The starting design is a 74-residue helical minibinder, set against a C-type lysozyme inhibitor domain-containing protein from Pseudomonas. Its first and third helices lie across the target's strands and adjoining loops. All structures and outcomes here are computed rather than measured, with each edit judged by comparing predicted interfaces.

Target sequence: MKGLLALVALAALGGCSSMSSPQQNDPWNRWVCDSNAEVHWRYIDSAQKEVDVRLNQSDQVFRLKAEPGAASGTLYSNNVLAFVNKGSEGLIYWDATNDLIGRGCKAR

Starting design: DDDDDIREIIREIRRGVRRFLMTDDPEERRRIYHYLINVLEEVLRRPPANSREIRRVIERIIRFLFEVYESLNQ

The predicted pose of the binder on its target:
């Protein structure tokens, strides 16, 4: 039985309500797939309708939206990249071609 | 025509792939998986799979479904 550690998003900076530039101390979830691909992802809204995703060591950020009709928001896509979050694990793939980047992606 | 039919089949397949990925019910996942594989293999048997691009797309979707299904059934 594999343990799952939920990353808790905390208000890391108390009293800083007027900052004009969003600070990148928001927690990224770091997941590693069976292929050794690294998926860094986070929700960008409280309704969990969008996520940001970065792959491996890349600085490129993909913004993905919950697929229409997804009740829980388990599938996020932007026609280029797709990310599936199953809670304890996920998968990541190129959406246009169904090329699998990684499966079995888990918090590491 | 034949191109329109295949595009509609691919669209239906992509909708099914999304349901396959989103379901948490193992029996529903198994039913969708086998349905999708059967449809995709039927398309590959049609003379001719009308372009090399379409054939590659279908084969890639089959590999994707197999890899993900194995992963989800671990």
């Amino acid at each position: 039985m594999k343990g799952l550690l939920a990353l808790v998003a905390l208000a890391a900076l108390g009293g800083c309500s007027s900052m004009s530039s969003p600070q990148q101390n928001d927690p990224w979830n770091r997941w590693v797939c069976d292929s050794n691909a690294e998926v860094h992802w986070r929700y960008i809204d409280s309704a969990q309708k969008e996520v940001d995703v970065r792959l491996n060591q890349s600085d490129q950020v993909f913004r993905l939206k919950a697929e229409p009709g997804a009740a829980s928001g388990t599938l996020y896509s932007n026609n280029v990249l797709a990310f599936v979050n199953k809670g304890s694990e996920g998968l990541i793939y190129w959406d246009a071609t169904n090329d699998l980047i990684g499966r079995g992606c888990k918090a590491r | 025509d034949d191109d329109d039919d295949i595009r509609e089949i691919i669209r239906e397949i992509r909708r099914g792939v999304r349901r396959f990925l989103m379901t948490d019910d193992p029996e529903e996942r198994r039913r969708i998986y086998h349905y999708l594989i059967n449809v995709l293999e039927e398309v590959l048997r049609r003379p001719p799979a009308n372009s090399r691009e379409i054939r590659r797309v279908i084969e890639r979707i089959i590999r994707f479904l197999f890899e993900v299904y194995e992963s989800l059934n671990q």

On the binder's first helix, Arg14 and Arg18 form salt bridges with the target's Asp95 and Glu67, respectively, while Leu21 rests on Val84 and Tyr93, and Met22 on Ala70 and Leu75. On the third helix, Phe64 lies against the target's Tyr93, Asn98 and Leu100, and Val68 against Leu91. Between these helices, the binder's Asp24 pairs with the target's Lys86.

Met22Phe, on the first helix, produces a large predicted loss. The methionine lies against the target's Ala70 and Leu75, but with phenylalanine the binder can no longer be placed with confidence. Both side chains are hydrophobic, so the likely difficulty is shape: a broad, rigid ring cannot bend to fit as methionine does.

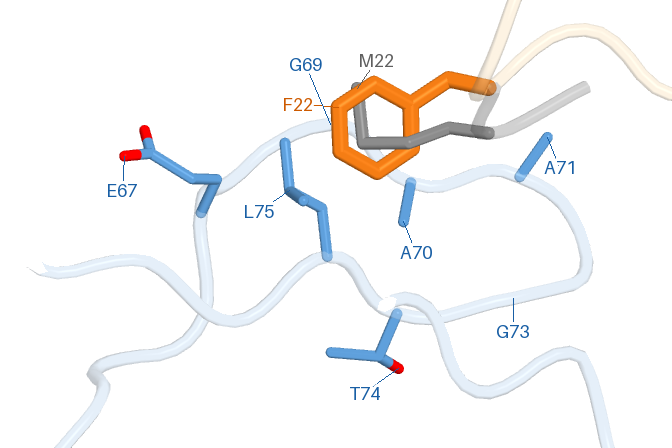
Met22Phe near the target's Ala70 and Leu75, with the old side chain in gray, the new one in orange and target residues in blue. Each close-up shows one of several predicted models, with close polar atoms joined by dashes; only those that persist from model to model count as bonds in the text.

Ser71Tyr, near the end of the third helix, is strongly favored by the calculation. Serine touches only the target's Arg103, whereas tyrosine lies against Leu91, Arg103 and Gly104 and forms a hydrogen bond with Glu89. Although the binder's Val68 loses contact with Leu91, the ring appears to cover surface that serine leaves open. This variant becomes the best design so far, and Tyr71 is carried forward.

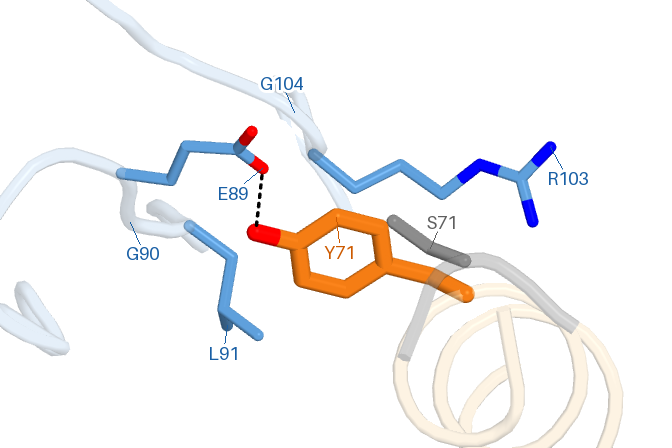
Ser71Tyr with the target's Glu89, Leu91, Arg103 and Gly104.

Arg60Leu, earlier on the third helix, is predicted to be harmless. Arginine rests on the target's Thr97 and Asn98 and forms a salt bridge with Asp99, while leucine only grazes these residues. The charge pair seems to contribute little, as is common where water competes for both partners. With no gain, the edit is not kept.

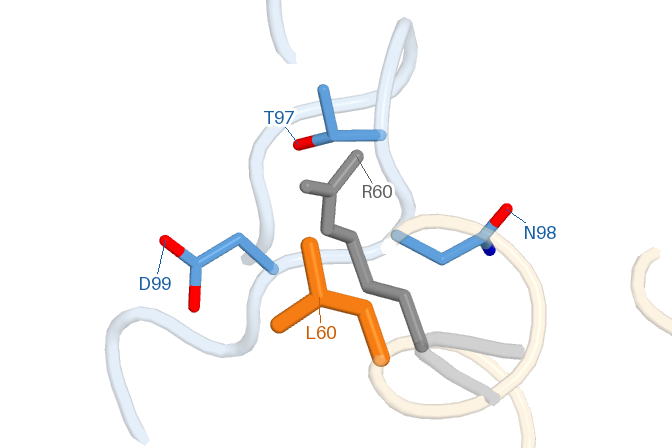
Arg60Leu beside the target's Thr97, Asn98 and Asp99.

With Glu67Trp, on the binder's third helix, the modelled interface deteriorates. Tryptophan keeps the glutamate's contact with the target's Leu100 and its backbone hydrogen bond to Arg103, and also leans on Arg103. These contacts do not explain the loss, though the bulky indole may be hard to accommodate.

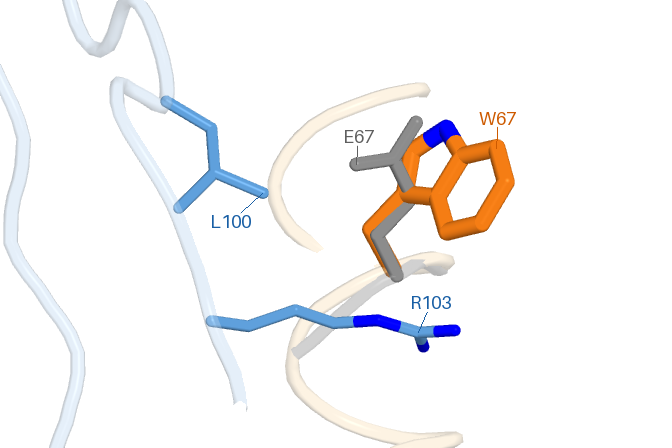
Glu67Trp with the target's Leu100 and Arg103, the old binder laid onto the new pose.

Ile61Glu, on the same helix, is disfavored by the calculation. Isoleucine sits against the target's Asn98, and glutamate keeps that contact while adding a hydrogen bond. The new bond may not repay the cost of drawing a charged group out of water into a place that suits a hydrocarbon.

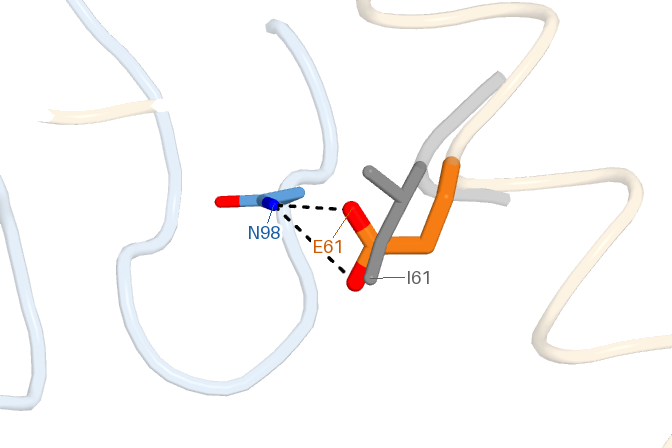
Ile61Glu next to the target's Asn98.

Phe64Ile is predicted to be severely harmful. The binder's phenylalanine spans the target's Tyr93, Asn98 and Leu100, and without it the prediction finds no reliable arrangement of the complex. Isoleucine is hydrophobic too, but it branches right beside the backbone, which may both limit its reach into this patch and sit less comfortably in the helix.

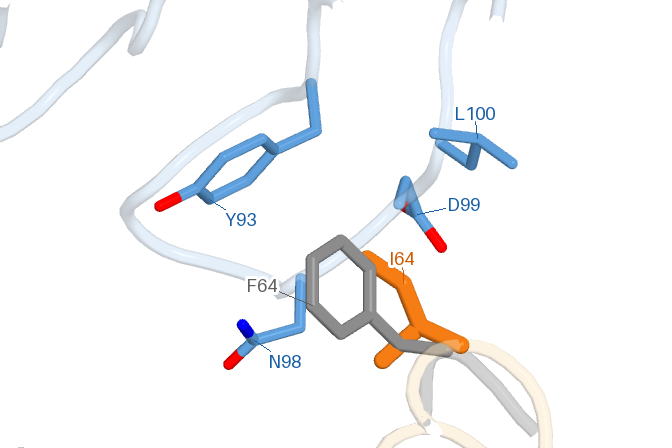
Phe64Ile with the target's Tyr93, Asn98 and Leu100, the variant laid onto the earlier design's pose.

Glu67Leu leaves the modelled interaction about as strong as before. Like the binder's glutamate, leucine touches the target's Leu100, and the backbone hydrogen bond to Arg103 persists. The negative charge therefore looks dispensable, but a hydrophobic replacement brings no advantage and is not adopted.

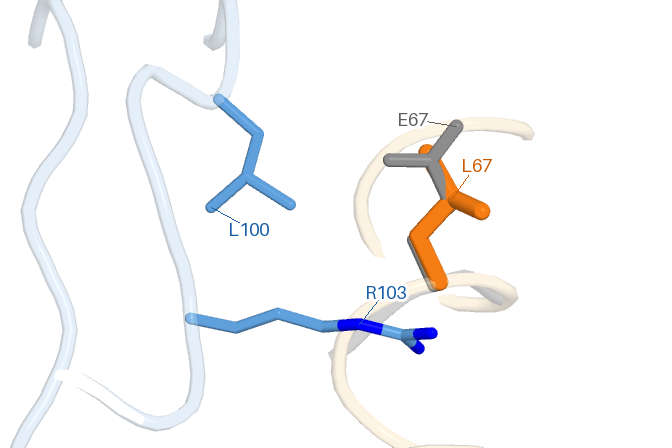
Glu67Leu beside the target's Leu100 and Arg103.

For Glu67Gln, the calculation shows no real preference. Glutamine removes the charge from this binder position while preserving its shape, and the contacts with the target's Leu100 and Arg103 are unchanged. This is consistent with the hydrogen bond coming from the main chain, which needs no particular side chain. Glutamate stays.

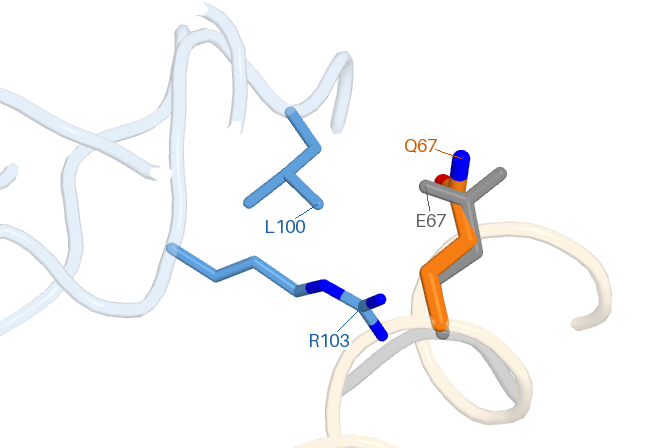
Glu67Gln beside the target's Leu100 and Arg103.

Val17Phe, on the first helix, makes the modelled interaction much weaker. Valine scarcely reaches the target's Asn98, while phenylalanine extends to Tyr93. Some contacts form elsewhere, including a salt bridge from the binder's Arg14 to the target's Asp95, but the binder's Leu21 loses Leu91, and both Leu21 and Asp24 let go of the target's Lys86. The added bulk probably pushes the end of this helix out of position.

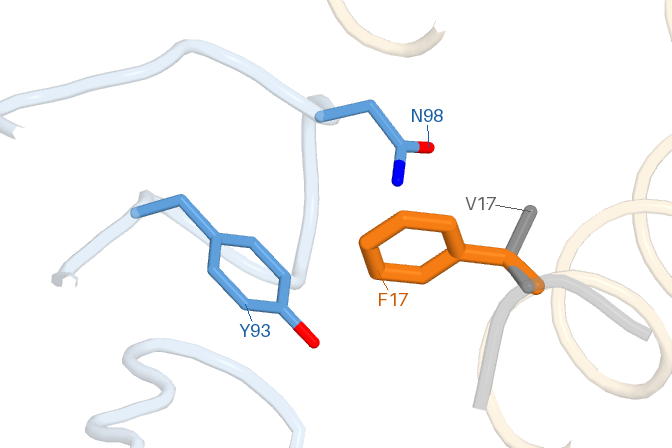
Val17Phe with the target's Tyr93 and Asn98.

Tyr71His is neutral in the prediction. Histidine preserves the hydrogen bond to the target's Glu89 and the contacts with Arg103 and Gly104. The target's Leu91 loses contact with this position and with the binder's Leu21, but regains Val68. A smaller polar ring can apparently do much the same job, although the best design so far keeps tyrosine.

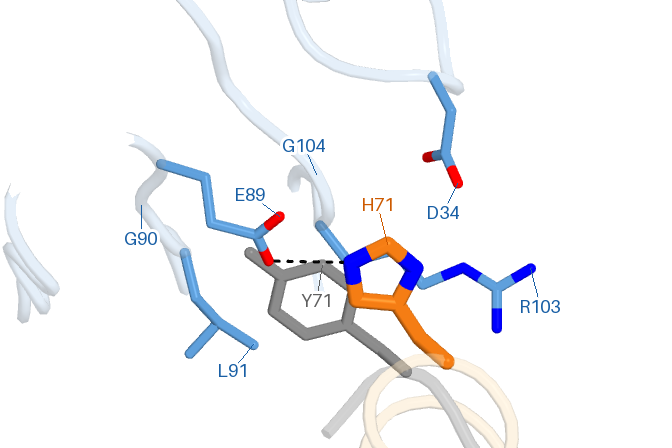
Tyr71His among the target's Glu89, Leu91, Arg103 and Gly104.

With Leu72Tyr, at the end of the third helix, the modelled interface improves. Leucine only brushes the target's Lys86, whereas the longer tyrosine forms a hydrogen bond with it. Elsewhere, the binder's Arg18 gains a hydrogen bond to Tyr93, Val68 returns to Leu91, and Arg60 trades its Asp99 salt bridge for a bond to the Thr97 backbone. The gain may thus reflect a resettling of the interface as well as the new bond. This variant, carrying Tyr71 and Tyr72, is now the best design so far.

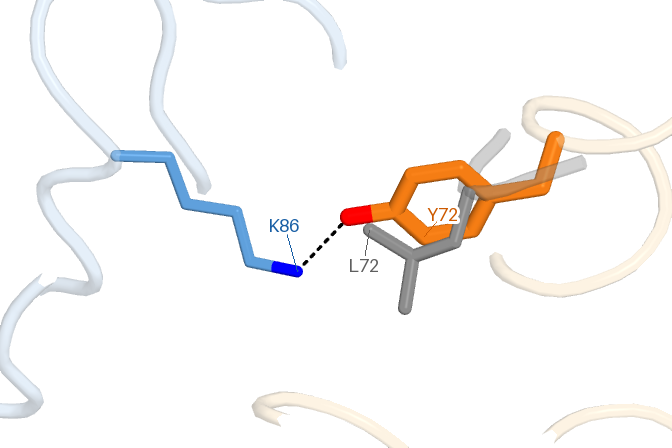
Leu72Tyr with the target's Lys86.

Glu67Asp, in the binder, yields neither a predicted gain nor a loss. The shorter aspartate no longer reaches the target's Leu100, and the binder's Arg60 loses its bond to Thr97, but the backbone hydrogen bond to Arg103 remains. Even the side-chain contact at this position appears optional. The edit is not carried forward.

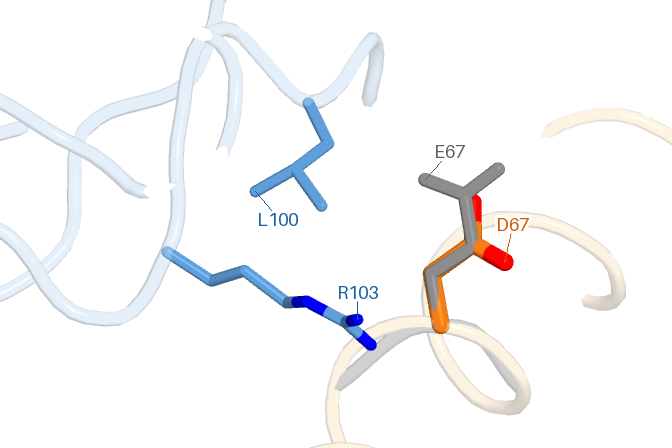
Glu67Asp near the target's Leu100 and Arg103.

Met22Leu makes little difference to the modelled interface. Methionine now covers the target's Ala70, Gly73, Thr74, Leu75 and Val84. Leucine gives up Ala70 and Val84, keeps the others and adds a backbone hydrogen bond to Ser72, while the binder's Arg14 and Arg60 change partners. Set beside the phenylalanine result, this suggests a site suited to medium-sized aliphatic side chains. Methionine is retained.

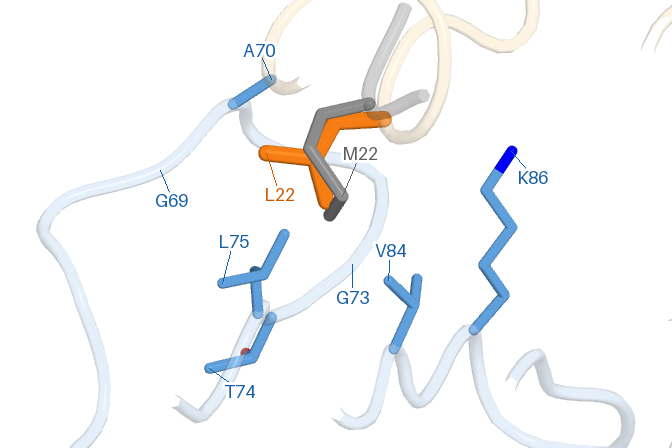
Met22Leu with the target's Ala70, Gly73, Thr74, Leu75 and Val84.

The calculation strongly disfavors Arg60Phe. The binder's arginine forms a hydrogen bond with the backbone of the target's Thr97, whereas phenylalanine makes only glancing contact with Thr97 and Asn98. The bonds from the binder's Arg18 to Tyr93 and from Tyr72 to Lys86 also disappear. Because leucine was tolerated here in an earlier design, the loss probably owes more to the ring disturbing the binder's placement than to the missing charge.

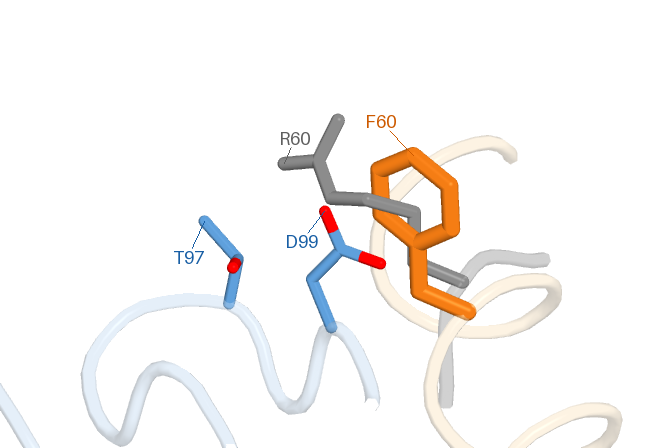
Arg60Phe near the target's Thr97 and Asp99.

Arg18Tyr, on the first helix, brings a predicted loss. Arginine forms salt bridges with the target's Glu67 and Asp95, donates a hydrogen bond to Tyr93 and lies along Leu75. Tyrosine retains only the Leu75 contact, and the binder's Arg14, Met22 and Val68 also lose contacts. A long, positively charged side chain seems well matched to this spot, where acidic residues border a hydrophobic one.

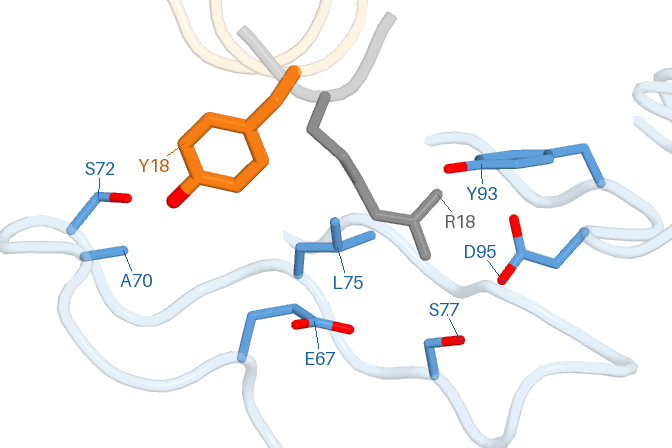
Arg18Tyr with the target's Glu67, Leu75, Tyr93 and Asp95.

Phe64Leu is predicted to be harmless. Leucine still meets the target's Tyr93 and Leu100, though not Asn98. The binder's Arg60 moves from Thr97 to Asp99, and the hydrogen bonds from Arg14 to Asp95 and from Tyr72 to Lys86 lapse, suggesting that neither is essential alone. An aromatic ring is apparently not required, and the contrast with isoleucine, an isomer of leucine, points to where the side chain branches. Phe64 stays in place.

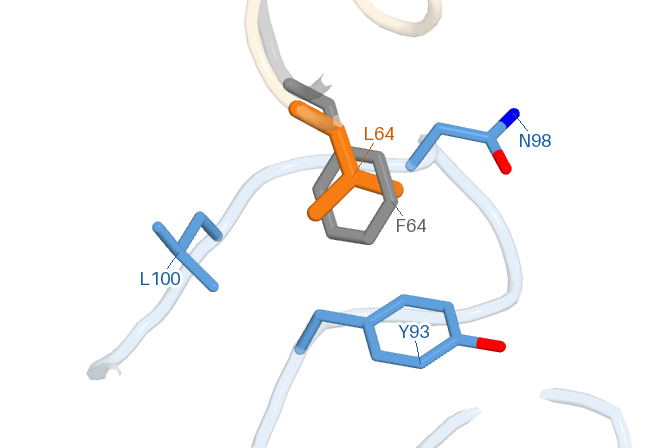
Phe64Leu against the target's Tyr93, Asn98 and Leu100.

With Tyr71Asn, the modelled interface deteriorates sharply. Asparagine still forms a hydrogen bond with the target's Glu89 and touches Arg103, but lacks the ring's close contact with Glu89 and Gly104. The first helix is affected too: the binder's Arg18 loses Tyr93, and Met22 shifts from Gly73 and Thr74 toward Lys86. Since tyrosine and histidine both fare well and serine and asparagine poorly, a flat ring seems to supply something the hydrogen bond alone cannot.

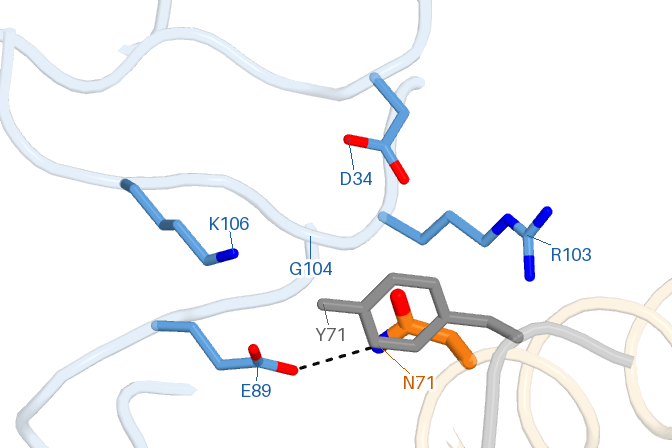
Tyr71Asn with the target's Glu89, Arg103 and Gly104.

Arg60Lys leaves the predicted strength of binding essentially unchanged. Lysine exchanges arginine's hydrogen bond to the target's Thr97 backbone for a salt bridge with Asp99, and the binder's Arg14 gains a hydrogen bond to Asn79. The target's edge here appears to accept either arrangement, and the edit is not kept.

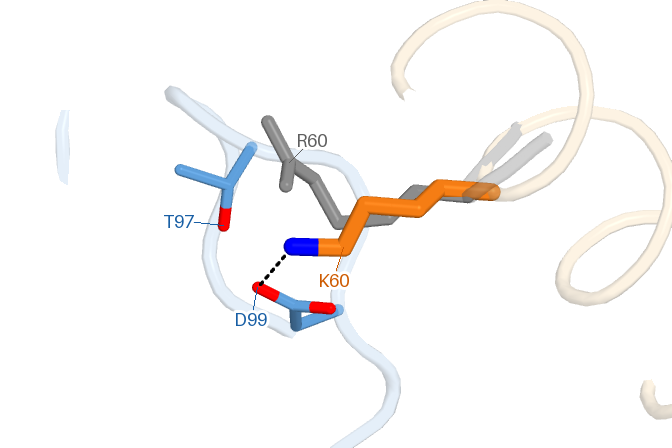
Arg60Lys beside the target's Thr97 and Asp99.

The best design overall carries Ser71Tyr and Leu72Tyr. Its interface is confidently predicted, and the calculation strongly favors it over the start.

Final design: DDDDDIREIIREIRRGVRRFLMTDDPEERRRIYHYLINVLEEVLRRPPANSREIRRVIERIIRFLFEVYEYYNQ

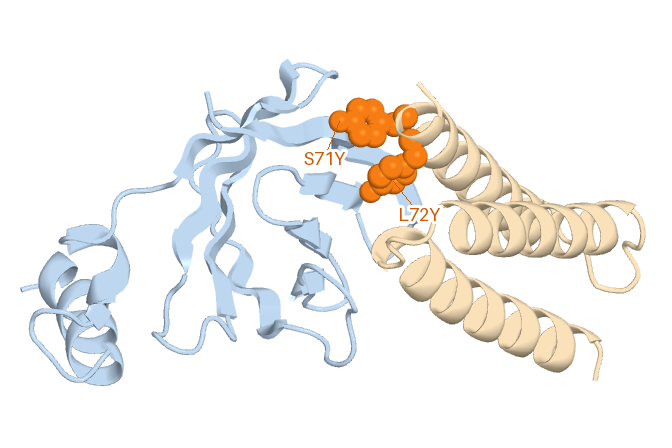
The whole final complex, with the target in pale blue, the binder in pale orange and the side chains changed by Ser71Tyr and Leu72Tyr as orange spheres.

For this target, the predictions favor well-fitted hydrophobic contacts bordered by polar ones. Binder position 64 needs phenylalanine or leucine against the target's Tyr93 and Leu100, and position 22 needs methionine or leucine against Leu75 and its neighbors. Position 71 does best with a polar ring, tyrosine or histidine, that covers the target's Arg103 and Gly104 and bonds to Glu89. Tyrosine is preferred to leucine at position 72, near the target's Lys86, and arginine to tyrosine at position 18, between the target's Glu67 and Asp95. Binder positions 60 and 67 are more permissive, accepting both charged and uncharged side chains.

The predictions argue against large aromatic rings at binder positions 17, 22, 60 and 67, isoleucine at 64, glutamate at 61 and small polar residues at 71. An added contact or hydrogen bond is not enough by itself: the favored side chains appear to be those that reach the target while leaving both helices well seated.